# Mutating a nanobody against a Paenibacillus MPN domain-containing protein

The target was an MPN domain-containing protein from Paenibacillus.

Target sequence: MDAIHMTAQAYRDMVGHCIKEKPMEACGLLSGRDGVAARCWRIRNEEQSPVAFTMDGEELSRALRDMESLGEQLLGLYHSHPSGSPYPSPFDVEHAVFSCSYLIISLRRIRPRVRSFRIAEGTIKEEQILLVSL

Starting nanobody, numbered sequentially along the chain: ELQLVESGGGLVQAGGSLTVSCAASGFTIDDYVMGWSRQAPGKERELVAGILSETLLEYADTVKGRFTISRDNAKNTLYLQMNSLKPEDTAMYYCARIEISGFGLRGGYEYWGQGTQVTVSG

Predicted starting complex, target first:
């Protein structure tokens, strides 16, 4: 069964970022070694919108370069839906090209709902989020 | 002023190879995620390759194993080496800064060039 393995710290950093940016969508990256996402990269949302995001290009490029310098692999992309469900849109599914996990954090309810997906060739497959110790 | 100029397109026989290039001015390509998209007649534009870092390259499934993206930072130029070309690779090819929006990659609107036509016969 497919899963994304994350440290609790990376998970909390991701969710905390999304909460801090409410009511706007937040976005970012997850990276680590040996298949474990241990680092969260908060990326500015250029759109500053509650219903859409675009990762700031310079911050994105810098995060990817720093990730490479640290010897870490890109393991996930995340964004929040401040008022929406934790499920990707049909457009997102059709245009997904990354071979990493796709995480959506819904803040529609008081308790955040986080779901993770693999998306390939227009097919969505939900995976578990497994919190692990390093 | 920011410009992207694609070149190197042309007519090539099926099974052949072609390299297209994109010269950037007004910004440094190493500071951005860069990529190539293509648009065939009557179809939506699709991303075919992205260079996210020196070691993280992404390719559409339809071109994986056949196309290679690269860049020369000293010349501020992006390349796409296309091998084993098929008639379905016929399209206008564009380079762009790559944006991440939703779960997909998009080219930035302000930095698209005119494109370069690749036509694969046979």
């Amino acid at each position: 069964m497919d899963a994304i393995h994350m440290t609790a710290q990376a998970y909390r950093d991701m969710v905390g970022h999304c909460i801090k940016e409410k009511p706007m969508e937040a976005c970012g990256l997850l990276s680590g070694r040996d298949g474990v996402a241990a680092r969260c990269w908060r990326i500015r949302n250029e759109e500053q919108s509650p219903v859409a995001f675009t990762m700031d290009g310079e911050e994105l490029s810098r995060a990817l370069r720093d990730m490479e310098s640290l010897g870490e692999q890109l393991l996930g992309l995340y964004h929040s839906h401040p008022s929406g469900s934790p499920y990707p849109s049909p457009f997102d599914v059709e245009h997904a090209v990354f071979s990493c996990s796709y995480l959506i954090i819904s803040l529609r309810r008081i308790r955040p709902r986080v779901r993770s997906f693999r998306i390939a060739e227009g097919t969505i497959k939900e995976e578990q989020i497994l919190l692990v110790s390093l | 002023e920011l410009q992207l100029v694609e070149s190197g397109g042309g007519l090539v026989q099926a099974g052949g190879s072609l390299t297209v290039s994109c010269a950037a001015s007004g910004f440094t390509i190493d500071d951005y995620v860069m990529g190539w998209s293509r648009q065939a007649p009557g179809k939506e534009r699709e991303l075919v390759a992205g260079i996210l870092s020196e070691t993280l390259l992404e390719y559409a499934d339809t071109v994986k194993g056949r196309f290679t993206i690269s860049r020369d930072n000293a010349k501020n130029t992006l390349y796409l080496q296309m091998n084993s070309l098929k008639p379905e690779d016929t399209a206008m090819y564009y380079c762009a800064r790559i944006e991440i929006s939703g779960f997909g990659l998009r080219g930035g609107y302000e930095y698209w060039g005119q494109g370069t036509q690749v036509t694969v016969s046979g």

All structures and binding effects described here were computed, and none was measured.

## 1. S101T

Ser101, in the nanobody's CDR3 loop, hydrogen-bonded to the backbone of target Phe53. With S101T, the predicted grip on the target neither tightened nor loosened. Threonine lost that bond and only grazed target Phe53 and Thr54, suggesting that the bond was dispensable. The starting design remained the baseline.

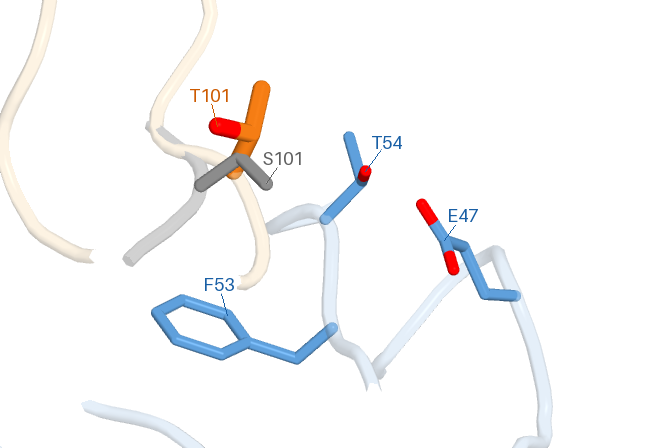
S101T beside target Glu47, Phe53 and Thr54, with the old side chain gray, the new one orange and target residues blue. Each close-up shows one of several predicted models, with close polar atoms joined by dashes; the description keeps to bonds found in a majority of the models.

## 2. E58K

Binder Glu58, in CDR2, lay against target Phe98. The charge reversal E58K helped predicted binding and became the baseline. Lysine kept that contact and added a hydrogen bond to the backbone of target Val97. Its amino group can donate to a backbone carbonyl, as a carboxylate cannot, which may explain the gain.

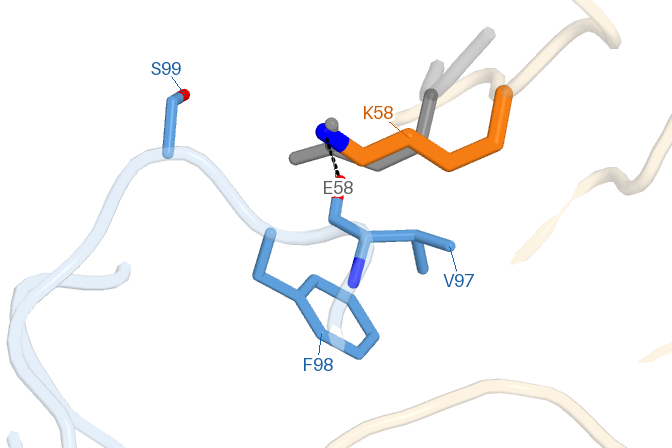
E58K beside target Val97, Phe98 and Ser99.

## 3. F103L

Phe103 of CDR3 sat among target Leu77, His79, Asp92, Ala96, Tyr102, Ile104 and Ile119. When F103L was introduced, modelled binding weakened, so phenylalanine stayed. Leucine gained a backbone hydrogen bond with target Asp92 and touched Val93, but lost Leu77, His79, Ala96 and Ile104. It probably filled this largely hydrophobic pocket less well.

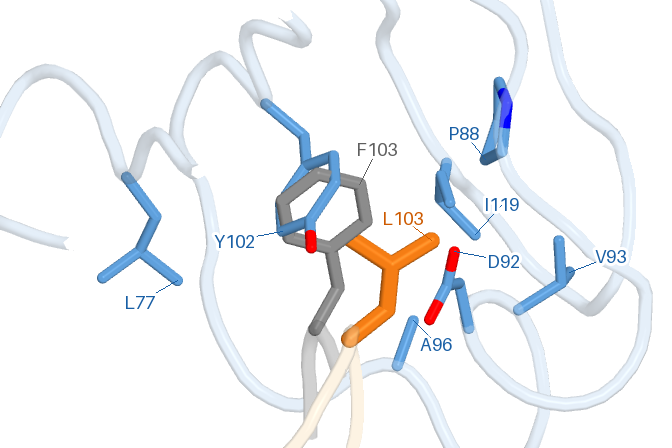
F103L among target Leu77, Asp92, Val93, Tyr102 and Ile119.

## 4. G104Q

Gly104 of CDR3 only brushed target His95, Ala96 and Val97. G104Q was expected to leave binding as it was, and the baseline stood. Glutamine reached target Phe91 and His95, but binder Arg106 lost its own contact with Phe91, possibly offsetting the benefit.

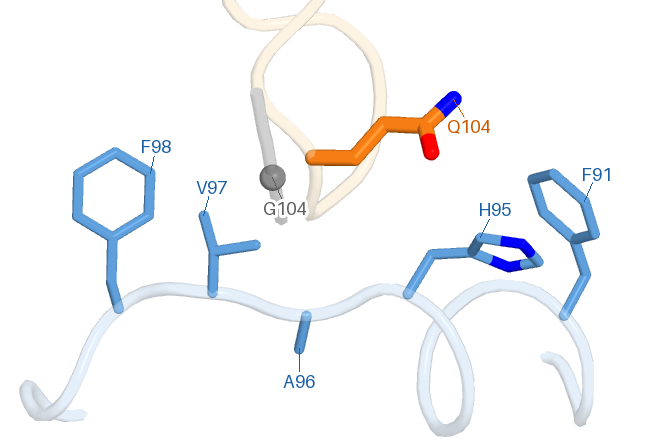
G104Q near target Phe91, His95, Ala96 and Val97.

## 5. V33P

Val33 of CDR1 rested on target Leu60. As a result of V33P, predicted affinity rose greatly, and the mutation joined E58K in the baseline. Proline touched target Gly57 as well as Leu60, while binder Leu56 gained contact with target Leu64. The compact ring may fit closely where glycine leaves the target helix open, and may also stiffen CDR1.

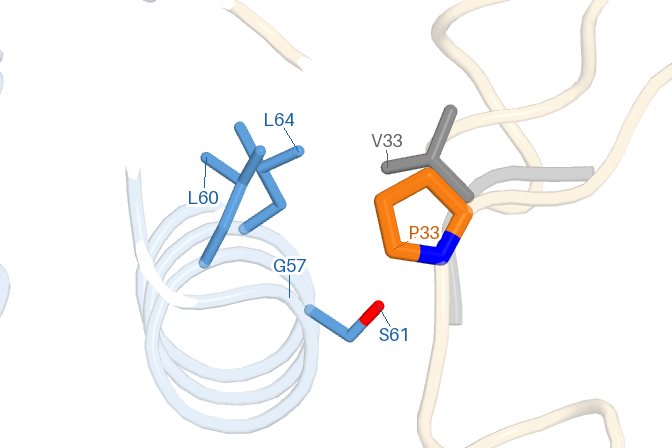
V33P facing target Gly57, Leu60, Ser61 and Leu64.

## 6. F103M

Binder Phe103 now contacted target Leu77, His79, Asp92, Ala96, Tyr102 and Ile104. Against the baseline, F103M was computed to be equivalent and was not adopted. Methionine exchanged target Leu77 and His79 for Pro88 and Ile119, and made a backbone hydrogen bond with Val97. A long, flexible hydrophobic chain could apparently stand in for the ring.

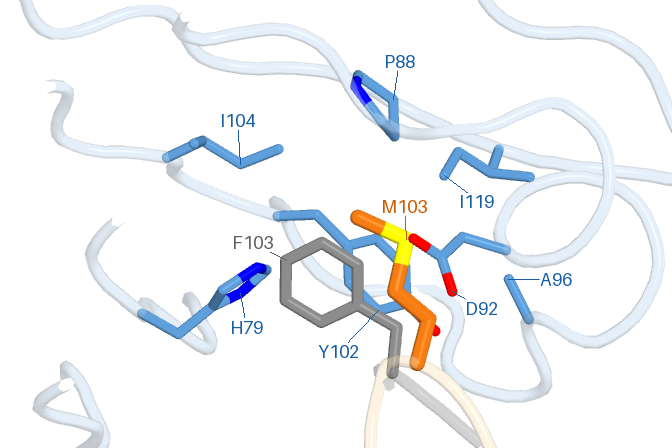
F103M among target His79, Pro88, Tyr102, Ile104 and Ile119.

## 7. L105V

Leu105 of CDR3 leaned on target Val97 and Phe98. The predicted grip of the L105V variant loosened sharply, and leucine was retained. Valine lost both contacts and scarcely reached target His95. Although also hydrophobic, it is shorter and branches nearer the backbone, which probably put that patch out of reach.

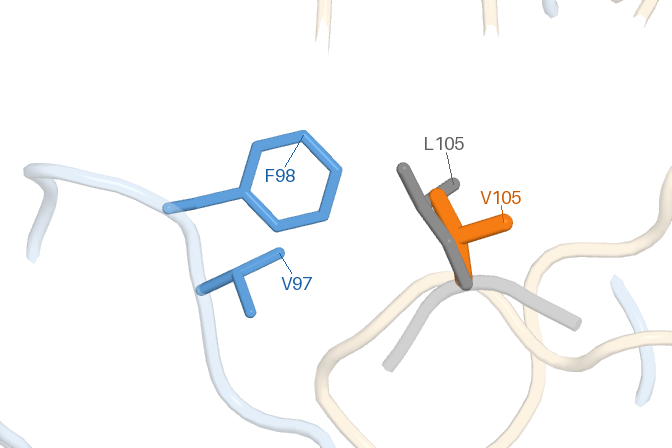
L105V beside target Val97 and Phe98.

## 8. F103L

F103L was repeated with Pro33 present, replacing the ring that touched target Leu77, His79, Asp92, Ala96, Tyr102 and Ile104. It hurt predicted binding and was discarded. Leucine kept only His79, Asp92 and Tyr102 of those partners, again suggesting an underfilled pocket.

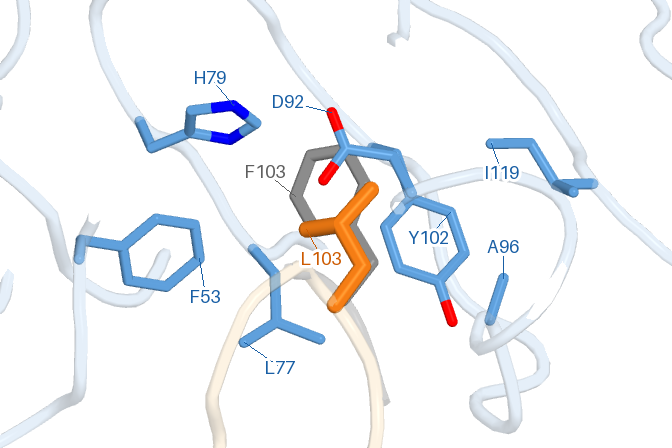
F103L among target Leu77, His79, Asp92, Ala96 and Tyr102.

## 9. G104Q

Binder Gly104 now made only glancing contact with target His95 and Ala96. When G104Q was introduced into the Pro33 baseline, predicted binding improved, and it was carried forward. Glutamine again lay against target Phe91 and His95. Binder Gly102 gained a backbone hydrogen bond with target Phe53, while binder Leu105 lost contact with target Val97.

The same glutamine contacts had brought no gain in variant 4. Their value therefore seemed to depend on Pro33, perhaps through the way the loops were seated.

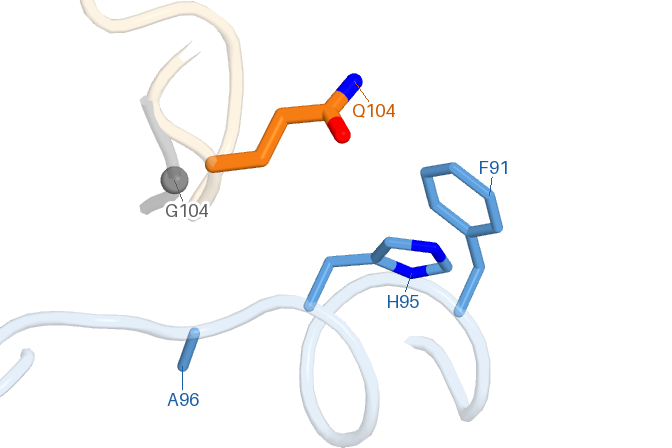
G104Q near target Phe91, His95 and Ala96.

## 10. K58E

Binder Lys58 hydrogen-bonded to the backbone of target Val97 and touched Phe98. The reversion K58E was expected to weaken binding greatly, so lysine stayed. Glutamate preserved the packing but lost the bond. This mirrored variant 2 and supported the value of a positively charged donor here.

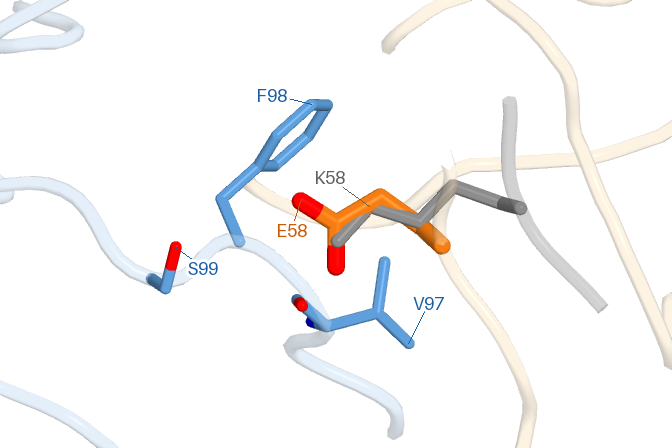
K58E beside target Val97, Phe98 and Ser99.

## 11. P33L

Binder Pro33 nestled against target Gly57 and Leu60. With P33L, much predicted affinity was lost, and the variant was dropped. Leucine touched target Leu60, Ser61 and Leu64 but not Gly57, while binder Leu52, Ser53 and Leu56 all lost contact with Leu64. The larger side chain may have crowded CDR2 away from that part of the helix.

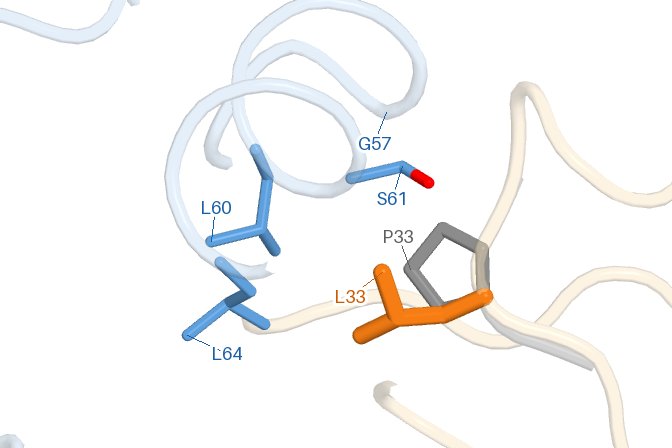
P33L facing target Gly57, Leu60, Ser61 and Leu64.

## 12. G102H

Gly102 of CDR3 shared a backbone hydrogen bond with target Phe53. Compared with the baseline, G102H was predicted to bind far more weakly and was rejected. Histidine touched target Ala52, but the bond disappeared, as did the contact between binder Phe103 and target Pro88. The loop probably needed glycine's small size or backbone freedom.

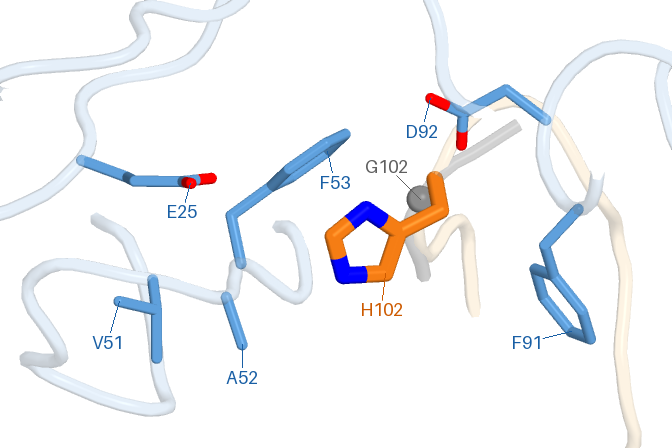
G102H near target Val51, Ala52, Phe53 and Asp92.

## 13. F103L

With Gln104 present, binder Phe103 touched target His79, Pro88, Asp92, Ala96, Tyr102, Ile104 and Ile119. The modelled grip of the F103L variant was essentially unchanged, and the baseline stood. Leucine retained only target Asp92, Ala96 and Tyr102, so the contacts did not explain why the earlier penalty vanished. The neighboring glutamine may have made the loop less dependent on filling the pocket.

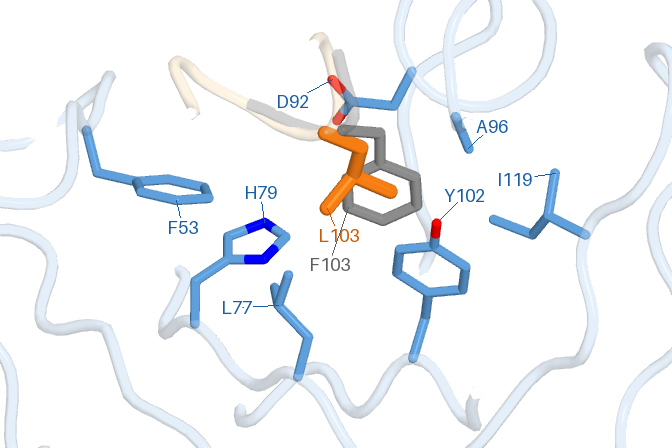
F103L among target His79, Asp92, Ala96, Tyr102 and Ile119.

## 14. E110R

Glu110 of CDR3 had no persistent contact with the target. E110R neither helped nor hurt predicted binding and was not kept. Arginine found no steady partner either, suggesting that charge mattered little at this position.

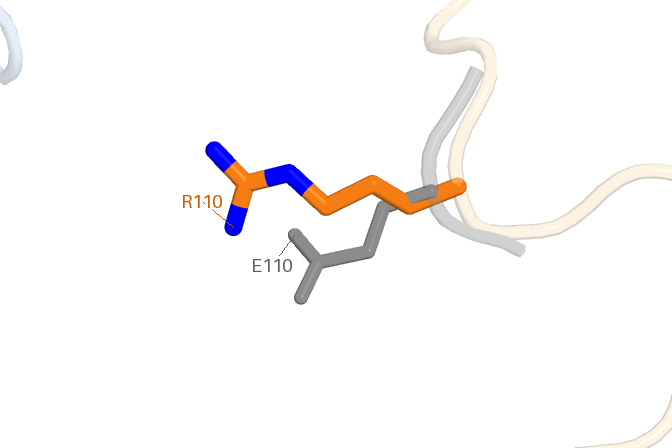
E110R, with no target residue close enough to be drawn.

## 15. T55S

Thr55 of CDR2 lay against target Glu68 and made both backbone and side-chain hydrogen bonds to it. When T55S was introduced, computed binding was left about the same, and threonine stayed. Serine lost the packing but kept both bonds, so threonine's methyl group apparently contributed little.

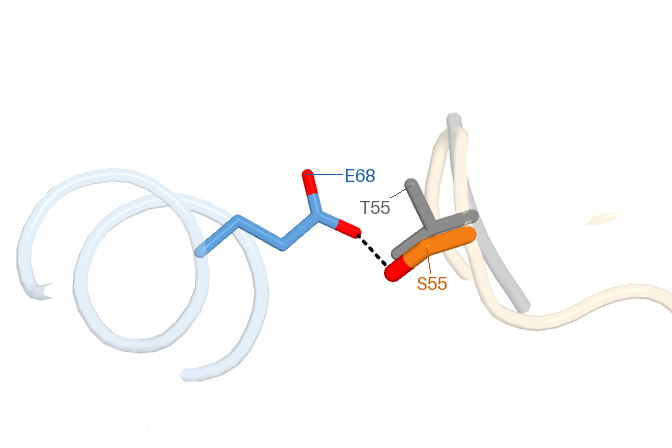
T55S beside target Glu68.

## 16. E99Q

Glu99 of CDR3 touched target Thr54 and sat near the like charge of target Glu46. E99Q was expected to leave binding much as it was and was not adopted. Glutamine kept the Thr54 contact and hydrogen-bonded to Glu46. The contacts did not explain why this seemingly favorable exchange brought no gain.

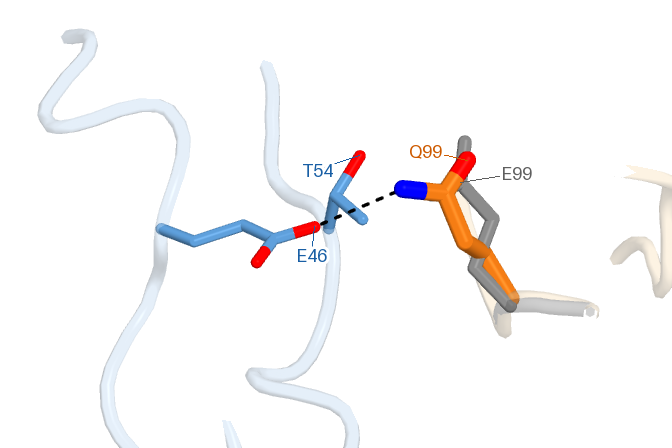
E99Q near target Glu46 and Thr54.

## 17. P33I

P33I put a branched side chain in place of the binder proline that touched target Gly57 and Leu60. As a result, predicted affinity fell steeply, and proline was retained. Isoleucine contacted target Leu60 and Ser61 but missed Gly57, and binder Ser53 and Leu56 lost target Leu64. Valine, leucine and isoleucine had all fared far worse than proline, pointing to shape or rigidity over hydrophobic bulk.

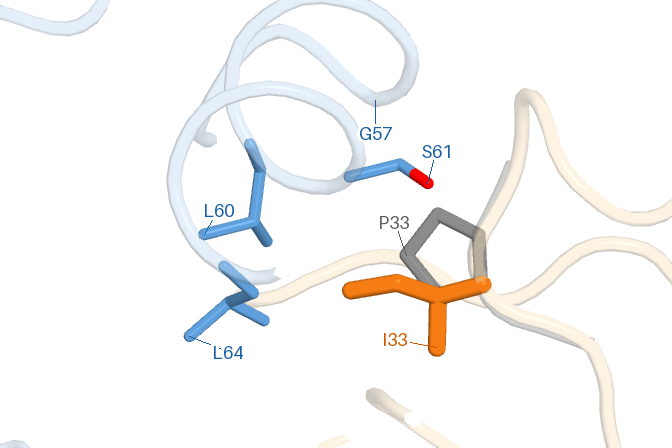
P33I facing target Gly57, Leu60, Ser61 and Leu64.

## The best design and what the target favored

The best design was V33P+E58K+G104Q. It was predicted to bind far better than the starting nanobody, and its interface was modelled with confidence.

Final sequence: ELQLVESGGGLVQAGGSLTVSCAASGFTIDDYPMGWSRQAPGKERELVAGILSETLLKYADTVKGRFTISRDNAKNTLYLQMNSLKPEDTAMYYCARIEISGFQLRGGYEYWGQGTQVTVSG

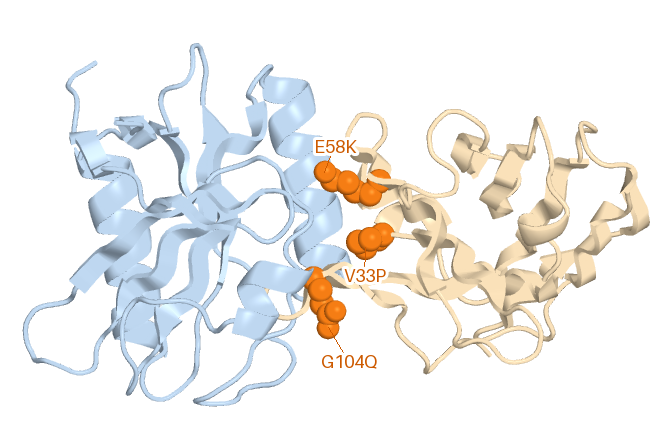
The final complex, with the target pale blue, the binder pale orange and the side chains of V33P+E58K+G104Q as orange spheres.

Along the target helix, the predictions favored proline at binder position 33, fitting against target Gly57 and Leu60 while leaving Leu64 to CDR2. At binder position 55, either threonine or serine supplied the hydrogen bonds to target Glu68. Beside target Val97 and Phe98, lysine was favored at binder position 58, probably as a donor to the backbone.

In CDR3, binder Ile100, which was never varied, paired with the backbone of target Met55 and touched Leu60 and Phe98. The predictions favored glycine at position 102 and a large hydrophobic residue at 103, where methionine matched phenylalanine and leucine was tolerated only alongside Gln104. That glutamine, lying against target Phe91 and His95, helped only once Pro33 was present. Leucine was much preferred to valine at 105, although its contacts did not persist in the final model.

The predictions argued against branched aliphatic residues at binder position 33, glutamate at 58, a bulky residue such as histidine at 102 and a shortened side chain at 105. They also favored retesting mutations after the baseline changed, since the same substitution could fare differently in a new background.